# Swapping side chains on a minibinder against a DUF3848 protein

The target was a DUF3848 domain-containing protein from Eubacteriales. Its binding site spanned helices and a loop, with many charged side chains and a small nonpolar patch.

Target sequence: MNDYMTALHQRFFREPDFAELEKEMEQTRQEVRDCLDKPQRRKLMQLVDAQNLLREKTSLASFIAGFKLAWGIAKELEADGLYSFDCEQEQRACKAAEQEVTPRGKETG

Starting 92-residue minibinder: SSAEDRVNEIQKMLYELKAAILKYDKSGGEDKEELYEKAIKEYKKFKADVEELREEIERNRGNYEEDEAETMLMRLDRYSLEIDQYVNVYLN

Modelled complex:
């Protein structure tokens, strides 16, 4: 898999500490398992596998969505700063306004 | 980190081991005993690899950010639990 976001997720996403919830989930799973026959225990394991996969896919999707949102916000802030920039430095008849987007950091407020 | 790459490799090994256990579960005849012994051997190796890496991370905690080490250890504990669940269902 050459998905760069998958690689970034694997490297930089830090799992939150849900140890108590995971312990409660496992305890409940075991209690249900103890009431089931062998074919039903297999079905339960299939559900657990599907839930683990869904957890991983949701984690990655949320990571990607957060990254895209942050990038979009940064681009908008950079663009606003550029277009609100007063070109005192250049005075110049230069129409610096439309050429390139450069972060200005100016906040309207 | 090198340790985090090894944790990712253990995750890959987890999926491969799950597949081996399912192959045993779906098998019949004379192959079933051989697949069982192979699955048990791989399970024991997996658990040993997890414990070895766990001890290495603990021994070298000073080389990691606190959250980095804790995340790796939590992942290893989760993978260990997942395979124990599989063994409990399919090999017992």
């Amino acid at each position: 898999m050459n998905d760069y976001m998958t690689a970034l997720h694997q490297r930089f996403f830090r799992e939150p500490d849900f140890a108590e919830l995971e312990k409660e989930m496992e305890q409940t799973r075991q209690e249900v398992r103890d009431c089931l026959d062998k074919p039903q225990r297999r079905k339960l394991m299939q559900l657990v596998d599907a839930q683990n996969l869904l957890r991983e896919k949701t984690s990655l999707a949320s990571f990607i969505a957060g990254f895209k949102l942050a990038w979009g916000i940064a681009k908008e802030l950079e663009a606003d700063g550029l277009y609100s920039f007063d070109c005192e430095q250049e005075q110049r008849a230069c129409k610096a306004a439309e050429q390139e987007v450069t972060p200005r950091g100016k906040e309207t407020g | 980190s090198s340790a985090e790459d090894r944790v990712n490799e253990i995750q890959k090994m987890l999926y491969e081991l799950k597949a081996a256990i399912l192959k045993y579960d779906k098998s019949g005849g004379e192959d079933k005993e051989e697949l069982y012994e192979k699955a048990i051997k791989e399970y024991k190796k997996f658990k040993a690899d997890v414990e070895e890496l766990r001890e290495e991370i603990e021994r070298n905690r000073g080389n990691y950010e606190e959250d980095e080490a804790e995340t790796m250890l939590m992942r290893l504990d989760r993978y260990s639990l997942e395979i124990d669940q599989y063994v409990n269902v399919y090999l017992n």

All structures and binding outcomes here were computed, and none was measured. Each candidate was made from the best design so far, the incumbent, and compared with it. Swaps always name binder residues.

## E4->D and E68->A

Binder E4, in helix 1, grazed target Q10 and R11, while E68, in helix 3, rested against target R14. With E4->D and E68->A, the candidate matched the incumbent in predicted binding and was not kept. The shorter side chains only brushed target R11 and R14, suggesting that neither glutamate had contributed much.

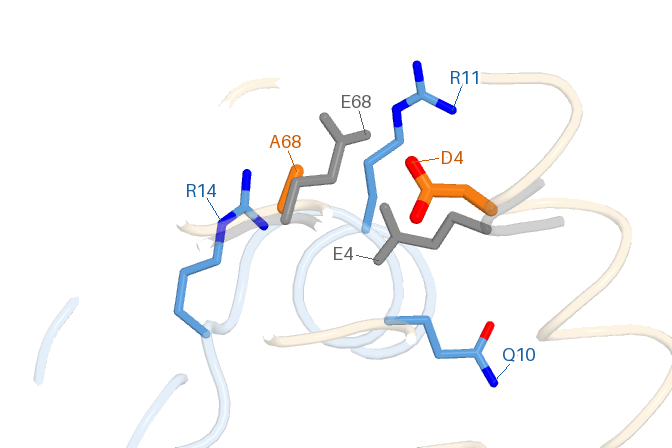
E4->D and E68->A near target Q10, R11 and R14, with old side chains gray, new ones orange and target residues blue. In every panel, a dashed line is a polar contact in that particular model; some don't hold up in repeat predictions, and the text doesn't count them.

## E4->W and Q85->I

E4->W came with Q85->I in helix 3, where the glutamine hydrogen-bonded to target E26 and lay against R29 and M45. The modelled hold was far looser than the incumbent's. No reliable binding arrangement emerged. Isoleucine's side chain cannot form that hydrogen bond, though the bulky tryptophan may also have hurt.

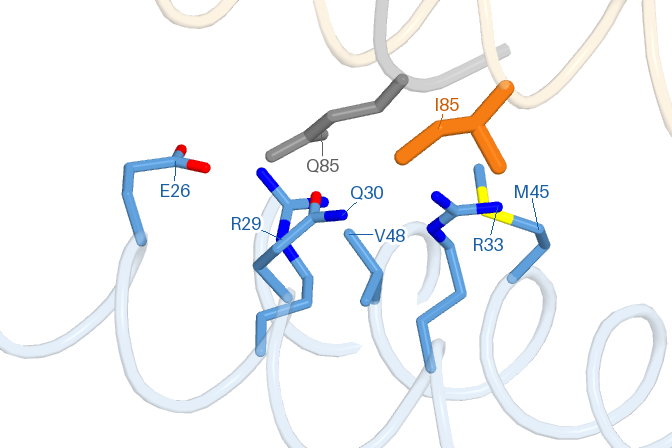
Q85->I beside target E26, R29 and M45.

## E82->Q

E82->Q neutralized a helix 3 residue that only skimmed target N52. The swap was predicted to favor complex formation greatly, and the candidate became the incumbent. Binder Q82 lightly touched target N52 and R55, and binder R78 now leaned on that arginine. These modest contacts hardly explained the gain; removing a negative charge near target D49 may have eased repulsion.

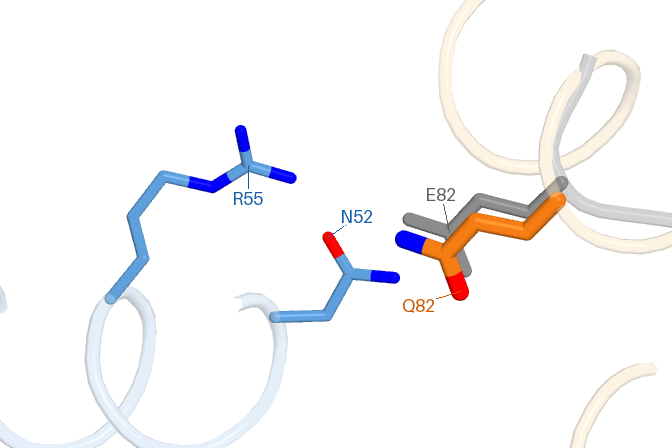
E82->Q with target N52 and R55.

## R78->W

Binder R78, in helix 3, formed salt bridges with target E15 and E22 while lying against the like-charged R55. R78->W fell far behind the incumbent in predicted binding. The binder could not be placed with confidence, probably because a rigid, neutral ring could not replace a charge shared between acidic partners.

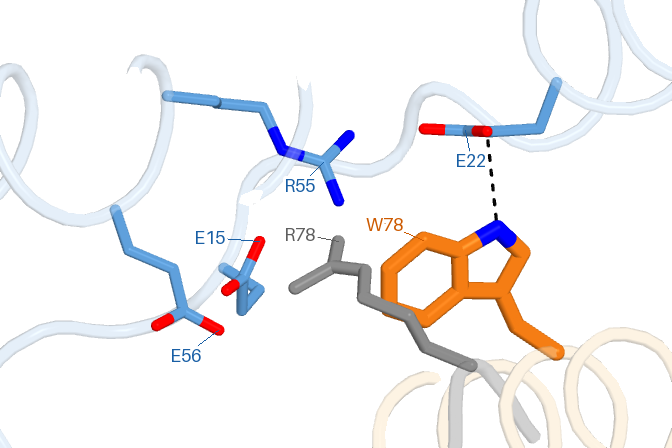
R78->W among target E15, E22, R55 and E56.

## K18->R and E65->I

Binder K18, in helix 1, paired with target D49, and loop residue E65 grazed target R14. K18->R with E65->I gave a looser predicted hold than the incumbent's. R18 kept the salt bridge, I65 found no lasting partner, and binder E68 stopped resting on target R14. Either arginine's bulk or an altered loop could have been responsible.

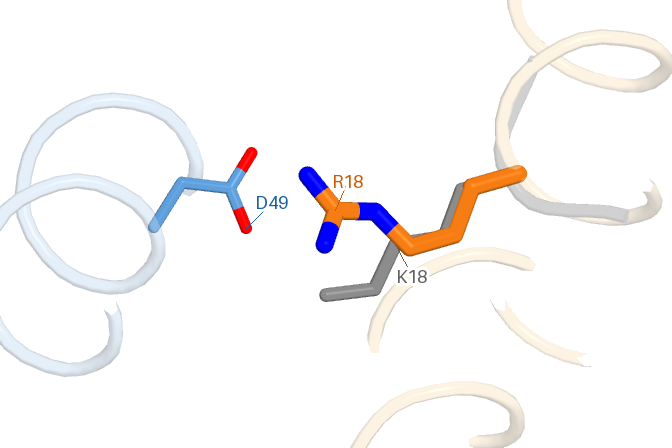
K18->R opposite target D49.

## D67->E and Q85->R

Binder D67, in helix 3, was salt-bridged to target R14, while Q85 touched target E26, R29 and M45. In the model, D67->E with Q85->R strongly disfavored complex formation relative to the incumbent. The binder's placement became uncertain. Target R29 may have repelled the new arginine, but the swaps' effects could not be separated.

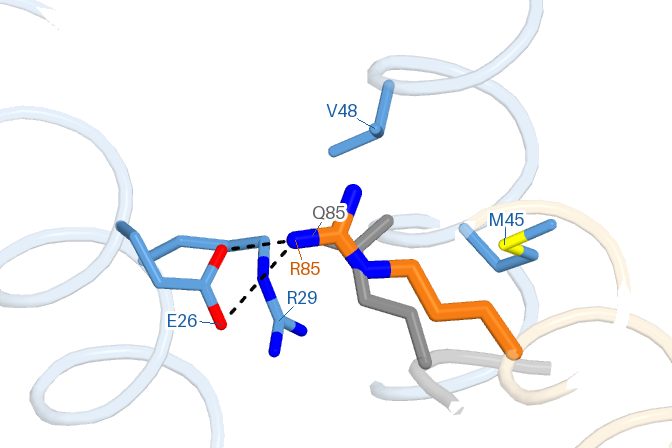
Q85->R near target E26, R29 and M45.

## E4->L and E65->P

In the incumbent, binder E4 lay against target R11, and E65 scarcely reached target R14. The candidate with E4->L and E65->P was predicted to outperform it, and both swaps were carried forward.

L4 stayed against target R11, while P65 made no stable contact. Binder E68 gained a salt bridge to target R14 and binder R75 met target E15, although binder N88 lost some contact with target R33. Proline restricts the backbone and may have steadied the loop before helix 3; leucine may also have suited the hydrocarbon stem of target R11.

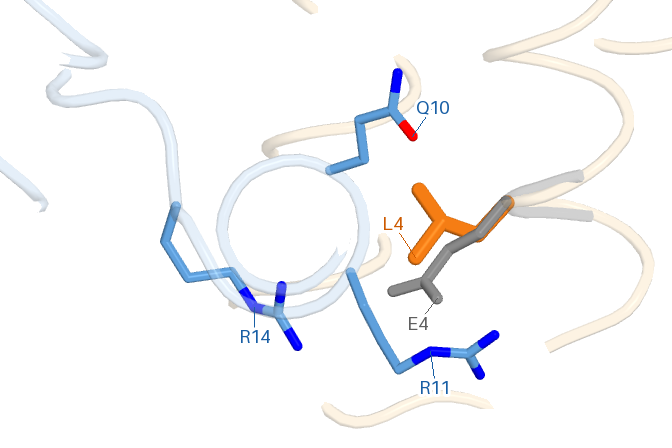
E4->L alongside target Q10, R11 and R14.

## K18->E and D25->E

In helix 1, binder K18 and D25 formed salt bridges with target D49 and R42, respectively. After K18->E and D25->E, the computed hold was much looser than the incumbent's. E25 kept its bridge, but E18 faced a like charge, the likelier culprit. Binder D67 and T71 also lost contacts with the target loop, while binder Q82 gained a hydrogen bond to target D49.

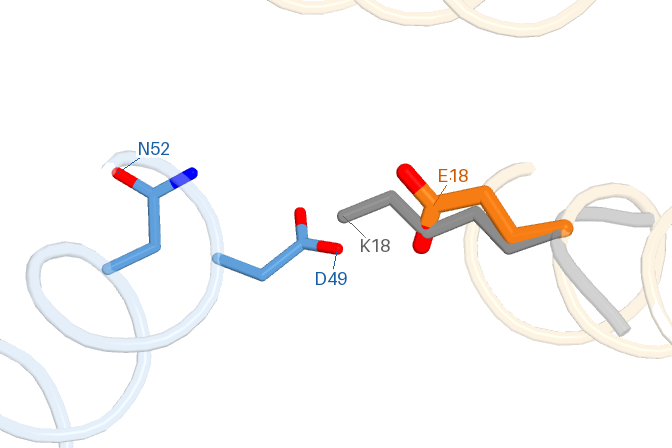
K18->E with target D49 and N52.

## Y15->Q and N88->G

Binder Y15, in helix 1, brushed target E56, and N88, in helix 3, hydrogen-bonded to target R33. Y15->Q with N88->G seemed to leave predicted complex formation unaffected, so the incumbent stayed. Neither replacement kept a steady contact, suggesting that the original ones were dispensable.

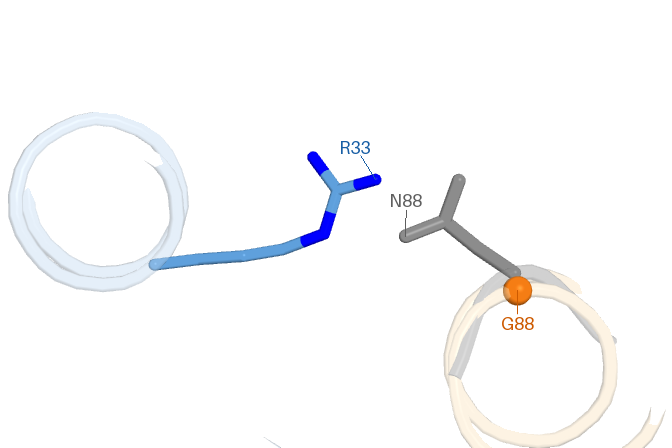
N88->G beside target R33.

## D67->E and E68->Y

Binder D67 and E68 both nestled against target R14 and paired with its charge. D67->E with E68->Y underperformed the incumbent in the prediction. E67 retained its contacts, but Y68 hardly met the arginine. The lost salt bridge may have mattered, although alanine at 68 had been tolerated before that bridge appeared, and E67 may have shared the cost.

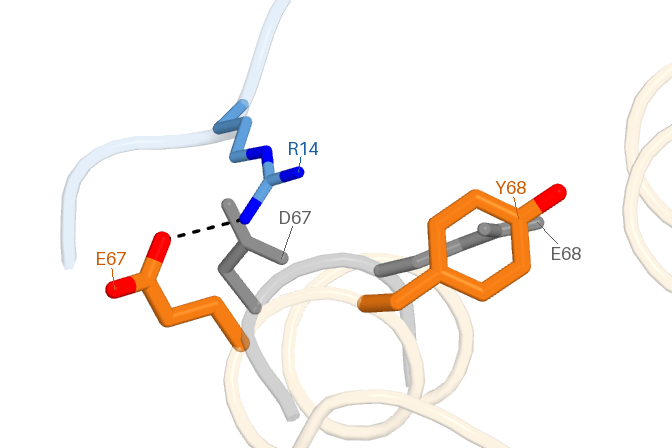
D67->E and E68->Y around target R14.

## Y90->I

Binder Y90, late in helix 3, lay across target R42 and M45. Y90->I left the predicted hold far looser than the incumbent's. Isoleucine reached only the methionine, and binder D67 and E68 lost contacts with target R14, though binder D5 gained a salt bridge to target R11. Tyrosine's broad ring probably helped seat the whole helix.

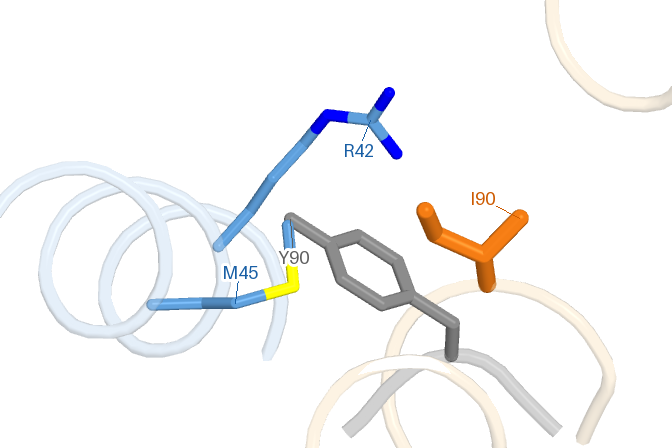
Y90->I next to target R42 and M45.

## D67->E and T71->N

Binder D67 paired with target R14, while T71, a helical turn away, touched target R14 and E15 and hydrogen-bonded to the latter's backbone. Relative to the incumbent, D67->E with T71->N was predicted to disfavor complex formation. The salt bridge and hydrogen bond survived, but packing against target E15 did not. Losing threonine's methyl group may have hurt, as may lengthening residue 67.

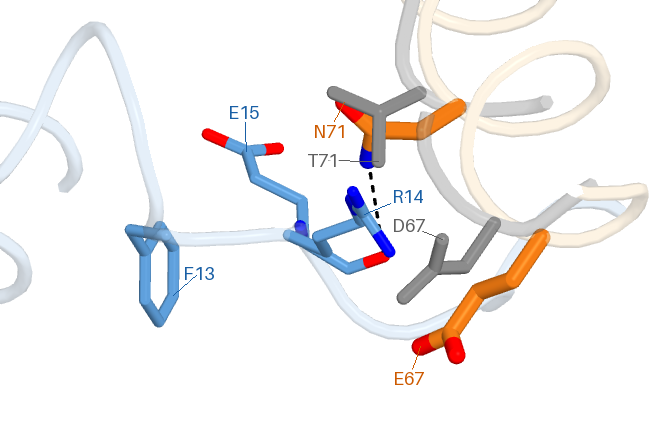
T71->N and D67->E by target F13, R14 and E15.

## L81->N and Q85->Y

In helix 3, binder L81 leaned on target E26, the hydrogen-bond partner of binder Q85. L81->N with Q85->Y ranked far below the incumbent in predicted binding. No dependable complex was obtained. Asparagine offers less nonpolar surface than leucine, and tyrosine may have been too large for the space by target R29 and M45.

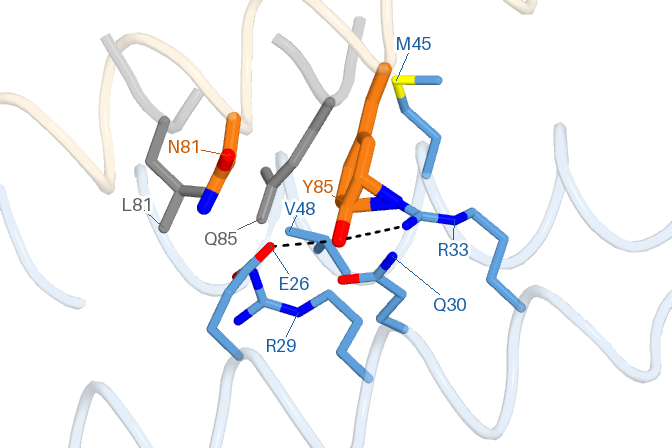
Q85->Y and L81->N near target E26, R29 and M45.

## M74->N and Q85->K

Binder M74, in helix 3, touched target E15, and Q85 still met target E26, R29 and M45. M74->N with Q85->K made the modelled hold much looser than the incumbent's. N74 lost steady contact, and other contacts with the target loop disappeared. K85 formed a salt bridge with target E26 but left M45 and sat near the positive R29, so repulsion and lost packing plausibly outweighed the bridge.

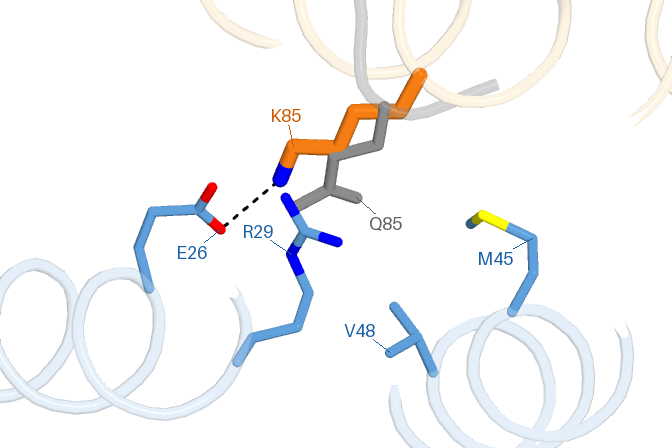
Q85->K among target E26, R29 and M45.

## N88->Q and V89->Y

Binder N88 hydrogen-bonded to target R33, and neighboring V89 was tucked against target R42 and M45. Compared with the incumbent, N88->Q with V89->Y sharply disfavored modelled complex formation. Q88 hydrogen-bonded to target R29 and Q30 while touching R33. Y89 traded target M45 for R41, and binder Y90 lost target R42, suggesting that the added ring crowded this patch.

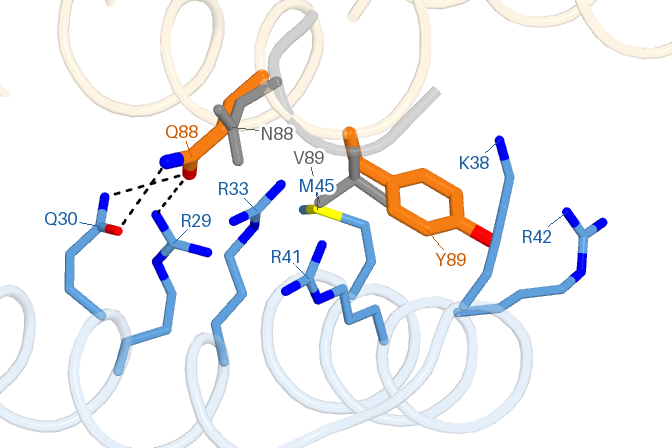
V89->Y and N88->Q with target R29, Q30, R33, R41, R42 and M45.

## E70->K and N88->D

Binder E70, in helix 3, had no consistent target partner, while N88 hydrogen-bonded to target R33. E70->K with N88->D outperformed the incumbent in predicted binding, and both swaps were kept. D88 formed a salt bridge with that arginine, the most visible explanation. K70 remained unpaired but could have contributed through longer-range electrostatics.

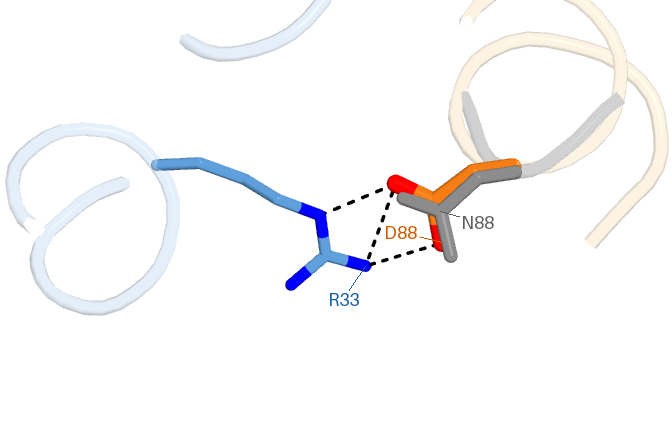
N88->D opposite target R33.

## The resulting design

The best design carried E4->L, E65->P, E70->K, E82->Q and N88->D, and was predicted to bind far better than the start, with a confidently modelled interface.

Final sequence: SSALDRVNEIQKMLYELKAAILKYDKSGGEDKEELYEKAIKEYKKFKADVEELREEIERNRGNYPEDEAKTMLMRLDRYSLQIDQYVDVYLN

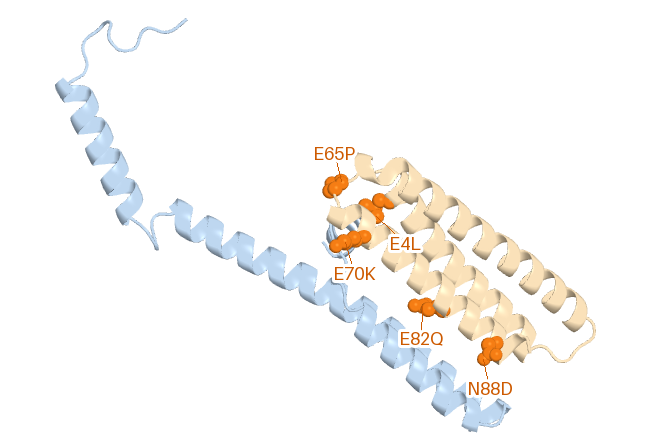
The final complex, with the target pale blue, the binder pale orange and side chains that differ from the start as orange spheres.

## What this target wants from a binder

The predictions favored an interface carried mainly by helix 3 and supported by helix 1. Charges were complementary: binder K18 faced target D49, binder R78 faced target E15 and E22, and binder acids at 25, 67/68 and 88 faced target R42, R14 and R33, respectively. At binder position 82, neutral glutamine was strongly preferred to glutamate.

Around target M45, the favored binder had glutamine at 85, compact valine at 89 and tyrosines at 86 (never varied) and 90. Binder T71, M74 and L81 supplied further packing, and L4 and P65 were favored as a pair.

The predictions argued most directly against tryptophan at 78 and isoleucine at 90. Paired swaps, where blame was less certain, also warned against an acid at 18, a longer acid at 67, a large ring at 89 and every tested replacement of binder Q85.